# Design review: a minibinder against a BadM/Rrf2 family transcriptional regulator

Target sequence: MASAIQILCFIAYVDEQSTHSEAIAKSLKTNPVVVRKLLKLMEQQGLVYLRQGRNGGVELAHDVENITLAQVYQALETEQGLFSLREQNNERCPVARSMKGSLDPIFDAANSAVIASLGQTTLADLLNKVR

Starting binder sequence: SDDDDDEDLSPAMRRLKRGMKKAAREFEDYVERQLKKMAAEGASPEEIAELKKAAAKILAEMDELYHLLNN

Modelled complex:
């Protein structure tokens, strides 16, 4: 989550069109493999465009005022956080499996509360901190 | 402040962290209501313990997200 936000802020801050995963990883001092994975997840959810080739790179798909942290969280949810926890809990405990009707609503309530809180903050709000 | 390299939060980050704390409190309130409902409906001690265990793991994940946003 935090790394994905930092990646998006970096792309928005750099006004050059040729922003590549290697440049992002170098600036953020993080693993290029992690950066590429996060960019792919965000592309799949329509937050960025990934272009191949020598003139390719990464661009934001929306203005920074129109990208919420909730959208970023939702783009990552299949790989991180409460989705992963729900799957682990269901697989390892017979009582938890029998209680799916009681447990799924609390996972859904938690996810909805996180999304609601993150929907109030845009990438533009965070960029004022960086600048 | 400009010259104090204090890692204190901007207004937007303060609002975000406050919102995350509110989300955790609302979730705790929801879980408490579900536990009371389960007890009133005759849920076993094992079923109540399993809901509490799942809720504790969820709160730990929300807290981890809260700390990640400090970066």
């Amino acid at each position: 989550m935090a790394s994905a936000i930092q990646i998006l802020c970096f792309i928005a801050y750099v006004d050059e069109q040729s922003t590549h995963s290697e440049a992002i990883a170098k600036s953020l001092k993080t693993n290029p493999v992690v950066v590429r994975k996060l960019l792919k997840l965000m592309e799949q959810q329509g937050l960025v465009y990934l272009r191949q080739g020598r003139n390719g790179g990464v661009e934001l798909a929306h203005d920074v005022e129109n990208i919420t942290l909730a959208q970023v969280y939702q783009a990552l949810e299949t790989e991180q956080g409460l989705f992963s926890l729900r799957e682990q809990n269901n697989e390892r405990c017979p009582v938890a499996r029998s209680m799916k009707g009681s447990l799924d609503p609390i996972f859904d309530a938690a996810n909805s509360a996180v999304i609601a809180s993150l929907g109030q903050t845009t990438l533009a709000d965070l960029l004022n901190k960086v600048r | 402040s400009d010259d104090d390299d204090d890692e204190d939060l901007s207004p937007a980050m303060r609002r975000l962290k406050r919102g995350m704390k509110k989300a955790a409190r609302e979730f705790e309130d929801y879980v408490e209501r579900q536990l009371k409902k389960m007890a009133a409906e005759g849920a076993s001690p094992e079923e109540i313990a399993e809901l509490k265990k799942a809720a504790a793991k969820i709160l730990a994940e929300m807290d981890e997200l809260y700390h990640l946003l400090n970066n």

All structures and outcomes here are computed, with each edit judged from a predicted complex rather than a measurement.

## The central contacts and the flanks of helix 3

The first variant carries F27R, in binder helix 2, where Phe27 rests against target Ile106 and Ala110. The edit is predicted to impair binding severely compared with the starting design, which remains the incumbent. The binder can no longer be placed reliably on the target. A likely reason is that a charged arginine is costly to bury on this nonpolar patch.

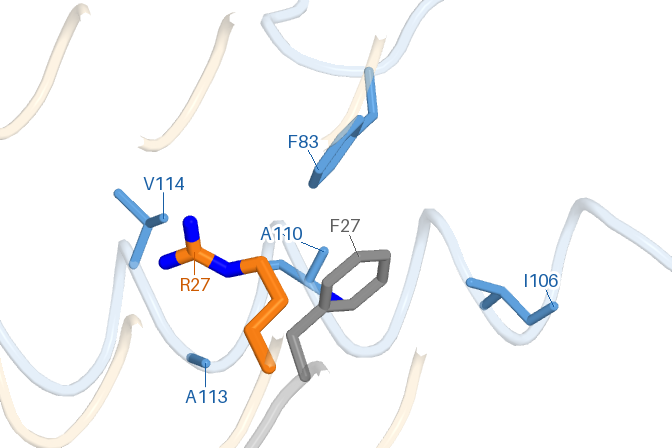
F27R near target Ile106 and Ala110, with the old side chain in gray, the new one in orange and target residues in blue. The close-ups each come from a single predicted structure, whose polar contacts are dashed; the text goes by what most predictions agree on, which may be fewer bonds.

E50R reverses the charge of binder Glu50, a helix 3 residue lying against target Val95 and Met99. This variant is predicted to bind far worse and is dropped. Its pose is too uncertain to assign contacts, so the cause could be the lost glutamate, the longer positive side chain, or both.

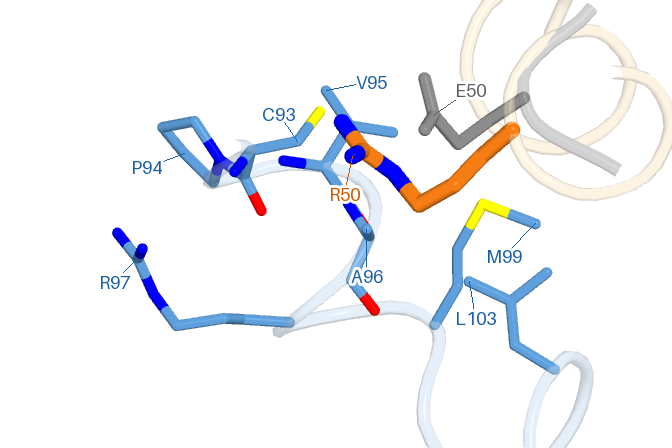
E50R, laid onto the earlier design's pose, near target Cys93, Val95, Arg97 and Met99.

Near the end of helix 3, L68F replaces a binder leucine that touches only target Ala2. The modelled interface improves, and this variant becomes the incumbent. Phe68 keeps Ala2 and also reaches target Ile5 and Gln6. Binder Met62 gains target Ala110, and binder Leu69 gains target Leu69 and Leu126, although binder Leu65 loses target Tyr73. The broader ring probably covers more of the target's N-terminal helix and helps seat its neighbours.

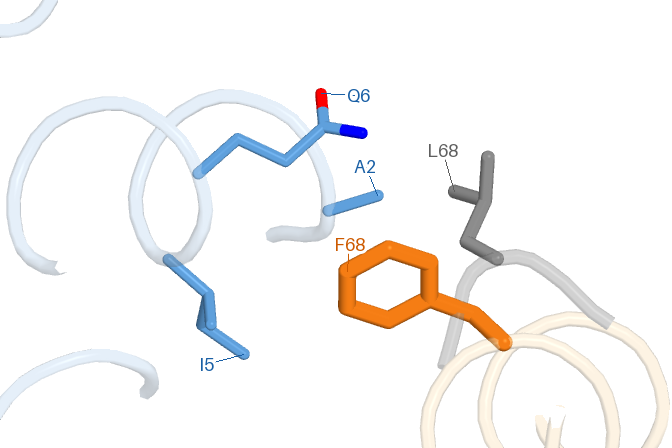
L68F beside target Ala2, Ile5 and Gln6.

E47Q turns binder Glu47, which lies against target Met99 early in helix 3, into a neutral amide. The edit is predicted to destabilize the complex and is not kept. Gln47 still touches Met99, but binder Glu50 loses target Ala96 and binder Met62 loses target Ala110. Since the shape hardly changes, the negative charge may be what matters.

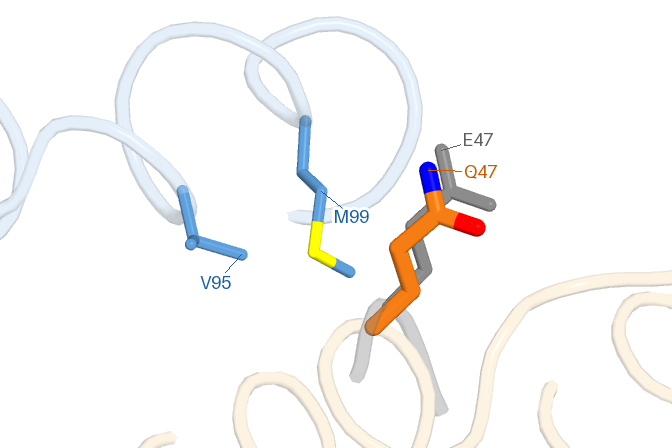
E47Q beside target Val95 and Met99.

E50A shortens binder Glu50, which in the incumbent meets target Val95, Ala96 and Met99. The modelled interface deteriorates sharply, so the glutamate stays. Ala50 only grazes target Val95, Met99 and Leu103. Binder Lys57 loses its hydrogen bond to target Asn89 and binder Leu65 leaves target Met1, though binder Ala54 gains target Phe107. Together with E50R, this suggests a need for glutamate's particular reach, its charge, or both.

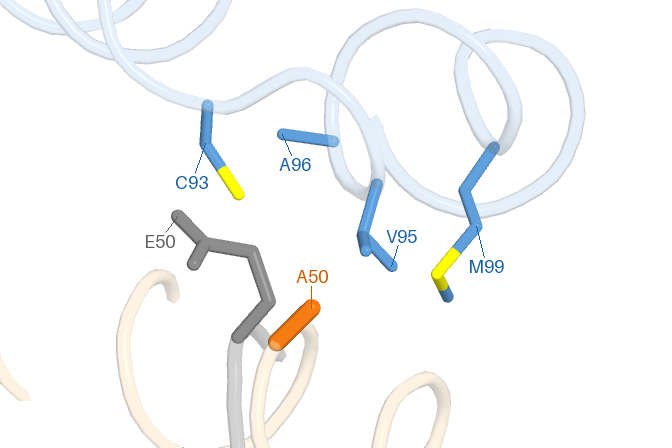
E50A with target Cys93, Val95, Ala96 and Met99.

L69F enlarges binder Leu69, which sits at the end of helix 3 against target Leu69 and Leu126. Predicted binding is essentially unchanged, and the incumbent stands. Phe69 keeps both partners, adds target Ile5 and Leu118, and makes a backbone hydrogen bond to target Lys129. Leucine may already supply the useful nonpolar burial, leaving little for the extra contacts to add.

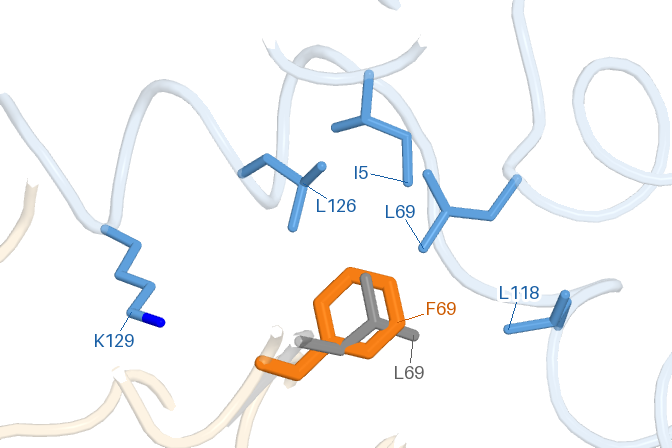
L69F among target Ile5, Leu69, Leu118, Leu126 and Lys129.

## The edge at target Met99

E47Y puts an aromatic ring in place of binder Glu47, whose only partner is target Met99. The variant is predicted to bind much worse and is set aside. No dependable arrangement of the complex emerges. The missing charge could contribute, as with glutamine, and the rigid ring may also fit poorly.

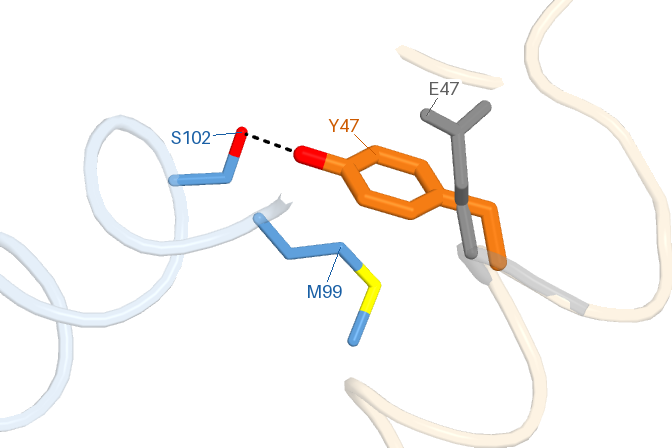
E47Y near target Met99 and Ser102.

E47K exchanges the same glutamate, against target Met99, for a flexible positive side chain. This edit is predicted to destabilize the complex greatly, and Glu47 is retained. Lys47 still touches Met99, and binder Met20 gains a backbone hydrogen bond to target Ser117. However, binder Met62, Phe68 and Leu69 lose target Ala110, Gln6 and Leu126, respectively. Reversing the charge appears costlier than removing it with glutamine, although no charged contact explains why.

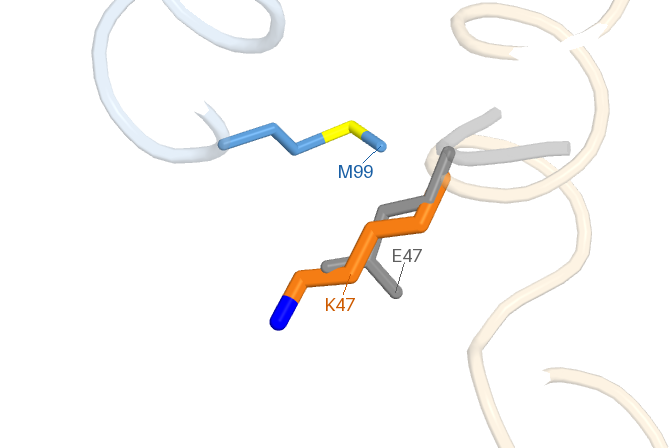
E47K next to target Met99.

## Helix 2 and the loop before it

M13W replaces binder Met13, which lies against target Leu126 and Lys129 near the start of helix 2. It is predicted to impair binding heavily and is discarded. Trp13 reaches only the same partners. Binder Met20 gains a backbone hydrogen bond to target Ser117, while binder Glu50, Phe68 and Leu69 lose target Ala96, Gln6 and Leu69, respectively. The bulky indole may shift the binder enough to loosen helix 3.

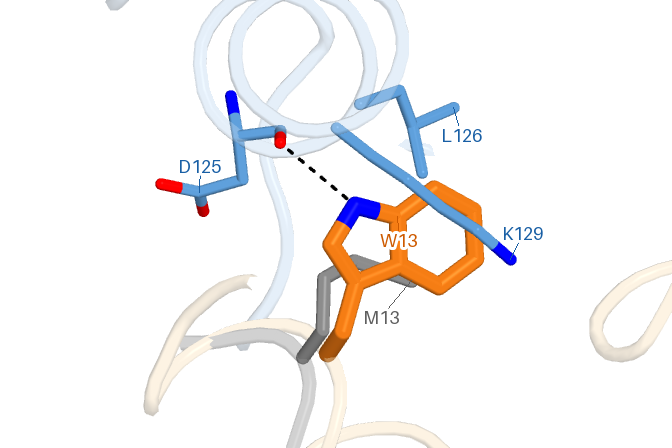
M13W with target Asp125, Leu126 and Lys129.

V31S places a small polar residue at binder Val31, which only brushes target Ile106. The modelled interface deteriorates greatly, leaving the incumbent in place. Ser31 remains marginal to Ile106. Binder Met20 and Ala54 gain target Ser117 and Phe107, while binder Glu50 and Met62 lose target Ala96 and Ala110. These exchanges hardly explain so large an effect; perhaps valine supports the packing between the binder's own helices.

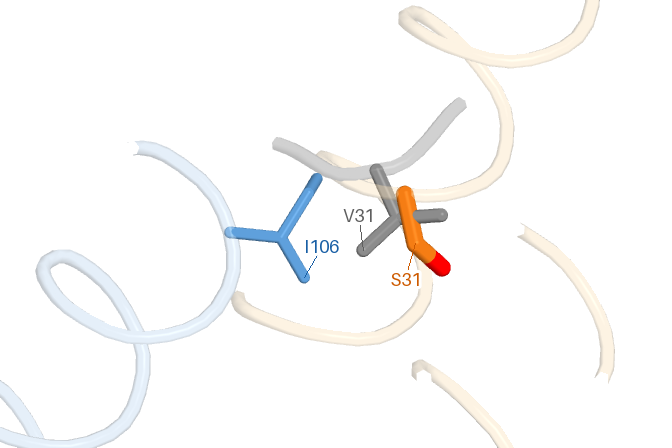
V31S beside target Ile106.

M20L introduces a branched side chain at binder Met20, which lightly touches target Ser117 and Leu118. The variant is predicted to bind far worse, so methionine stays. Leu20 settles against Ser117, and binder Gly19 gains a backbone hydrogen bond to that serine. Binder Met13, Glu50 and Leu69 lose target Lys129, Ala96 and Leu69, respectively. Methionine's flexibility may allow an overall fit that leucine disturbs.

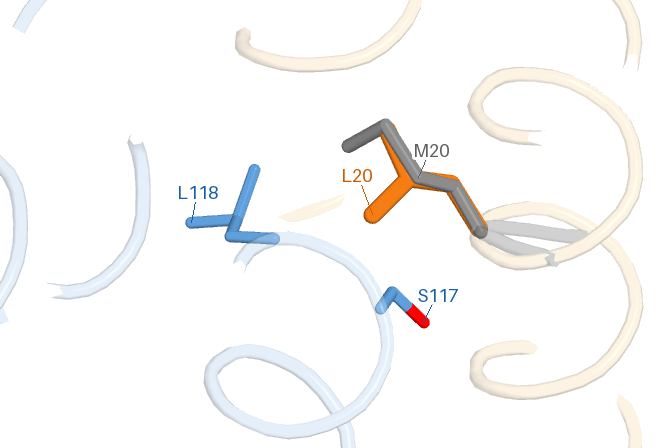
M20L near target Ser117 and Leu118.

S10W alters the loop before helix 2, where the backbone of binder Ser10 hydrogen-bonds to that of target Lys129. The edit is predicted to impair binding and is not carried forward. Trp10 instead bonds to the backbone of target Asp125 and touches target Leu126. Helix 2 gains contacts with target Leu69 and Ser117, but binder Met13, Lys57 and Ile58 lose target Lys129, Asn89 and Ala110, respectively. Accommodating the ring seems to cost the loop its backbone pairing.

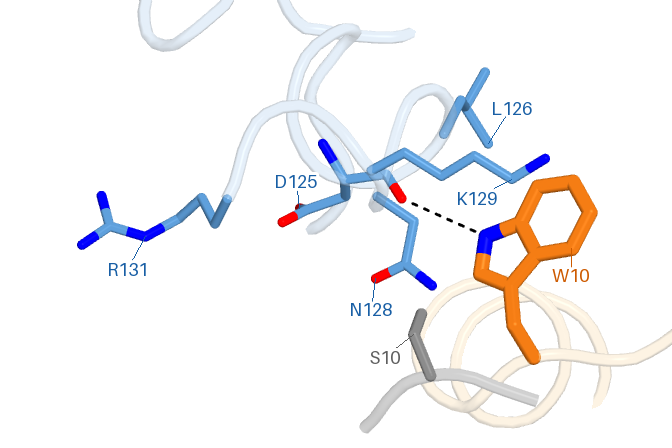
S10W with target Asp125, Leu126, Lys129 and Arg131.

## The face of helix 3 and the target's tail

I58Y changes binder Ile58, which nestles among target Leu82, Ile106, Phe107 and Ala110 midway along helix 3. It is predicted to destabilize the complex severely, and the incumbent holds. Tyr58 trades Ile106 for target Phe83 and forms hydrogen bonds with target Asn111. Binder Phe27 and Ala54 gain target Phe107, but binder Glu50, Lys57 and Met62 lose target Ala96, Asn89 and Ala110, respectively. Tyrosine is probably too large here, and its new bonds do not appear to compensate.

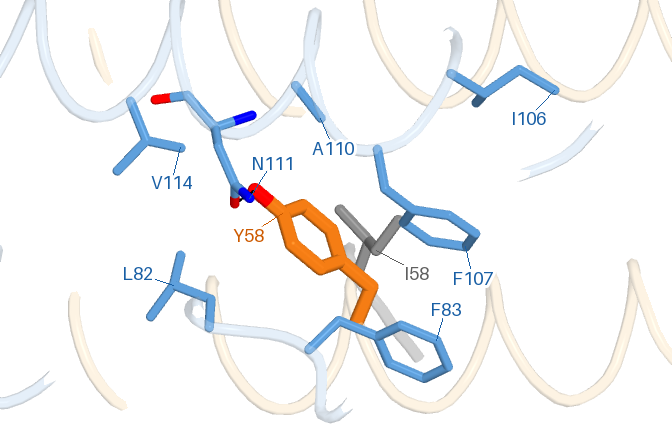
I58Y among target Leu82, Phe83, Ile106, Phe107, Ala110 and Asn111.

E47T substitutes a short, branched residue where binder Glu47 meets target Met99. The modelled interface deteriorates drastically, and the edit is dropped. The prediction settles on no trustworthy pose. Every replacement tried here removes the negative charge, and glutamine, the closest in shape, costs least. That suggests both charge and shape matter, and threonine's low helix propensity may add to the penalty.

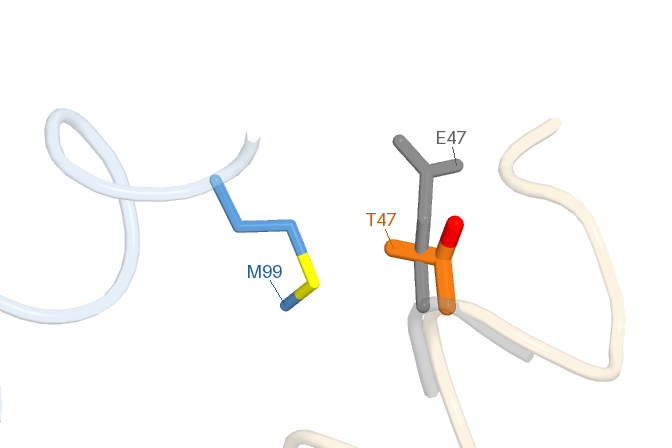
E47T beside target Met99.

E61Y replaces binder Glu61, which lies against target Leu82 and Leu85. The edit is predicted to stabilize the complex and joins L68F in a new incumbent. Tyr61 keeps Leu82, leaves Leu85, and reaches target Tyr73 and Gly81. Binder Met13 and Ala54 gain target Asp125 and Phe107, while binder Glu50 loses target Ala96 and binder Lys57 loses its bond to target Asn89. An aromatic ring plausibly suits this largely nonpolar surface better than a carboxylate does.

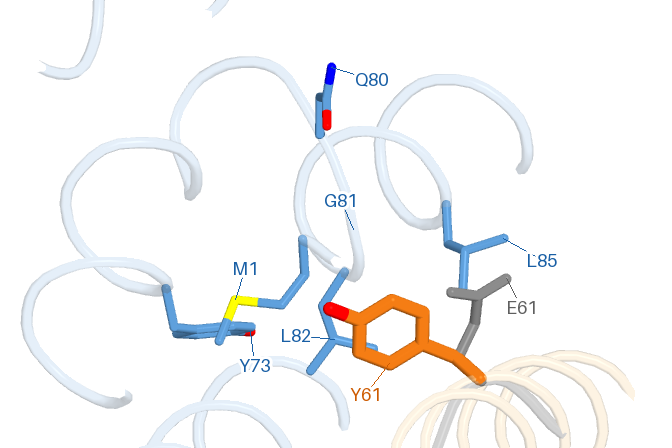
E61Y with target Tyr73, Gly81, Leu82 and Leu85.

A54V adds two methyl groups to binder Ala54, which now touches target Phe107. The variant is predicted to bind worse than the incumbent, so alanine stays. Val54 contacts target Leu103 as well as Phe107, and binder Glu50 gains target Ala96 and a hydrogen bond to target Asn89. Farther away, binder Met13 and Leu69 lose target Asp125 and Leu126. Extra bulk here may tilt the binder away from the target's C-terminal end.

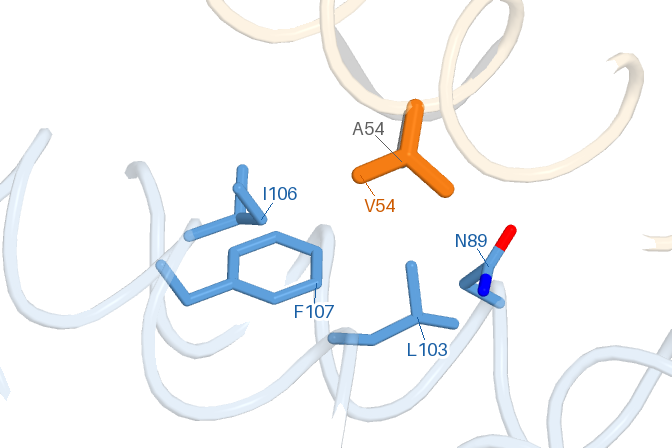
A54V near target Asn89, Leu103, Ile106 and Phe107.

Back in helix 2, R14Y removes the positive charge of binder Arg14, which sits close to the likewise positive target Arg131. The modelled interface is about as good as before, and the edit is not adopted. Tyr14 finds no consistent partner on the target. The repulsion may be weak to begin with, perhaps because water screens it.

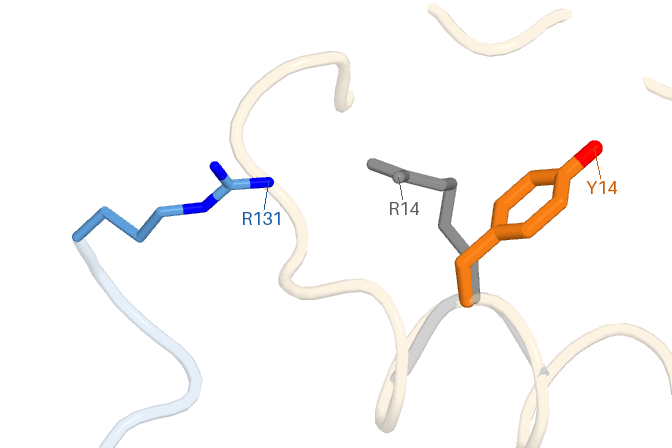
R14Y near target Arg131.

## The interface as a whole

The best design carries E61Y/L68F and is predicted to bind far better than the start, with a confidently modelled interface.

Final binder sequence: SDDDDDEDLSPAMRRLKRGMKKAAREFEDYVERQLKKMAAEGASPEEIAELKKAAAKILAYMDELYHFLNN

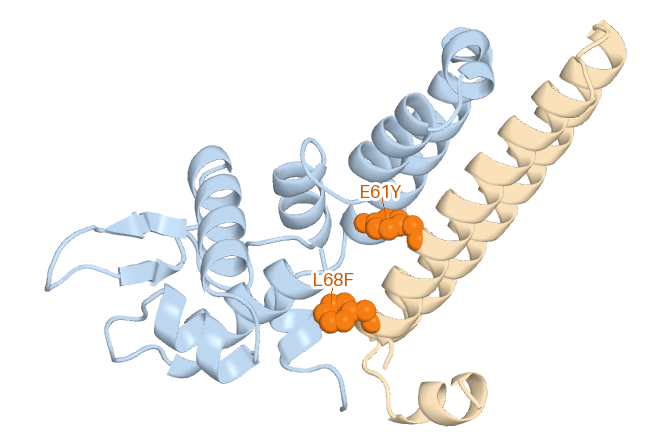
The final complex, with the target in pale blue, the binder in pale orange and the E61Y/L68F side chains as orange spheres.

The predictions favor a nonpolar core, with binder Phe27 and Ile58 against target Ile106 and Ala110, and a small Ala54 facing target Phe107. They also favor aromatic rings at binder position 61, against target Tyr73 and Leu82, and at position 68, against the target's N-terminal helix. Near target Met99, binder Glu47 and Glu50 outperform every replacement tried, although neither shows a salt bridge. Binder Ser10, with its backbone pairing to target Lys129, is worth keeping, as are binder Met13, Met20 and Val31, though each was compared with only one alternative.

The predictions disfavor arginine at binder position 27, serine at 31, leucine at 20, loss of either glutamate near Met99, and added bulk at 10, 13, 54 or 58. Aromatic rings at binder positions 14 and 69 make little difference. New local contacts often come with losses far away, so the predictions favor side chains that reach more of the target while leaving both ends of the binder seated.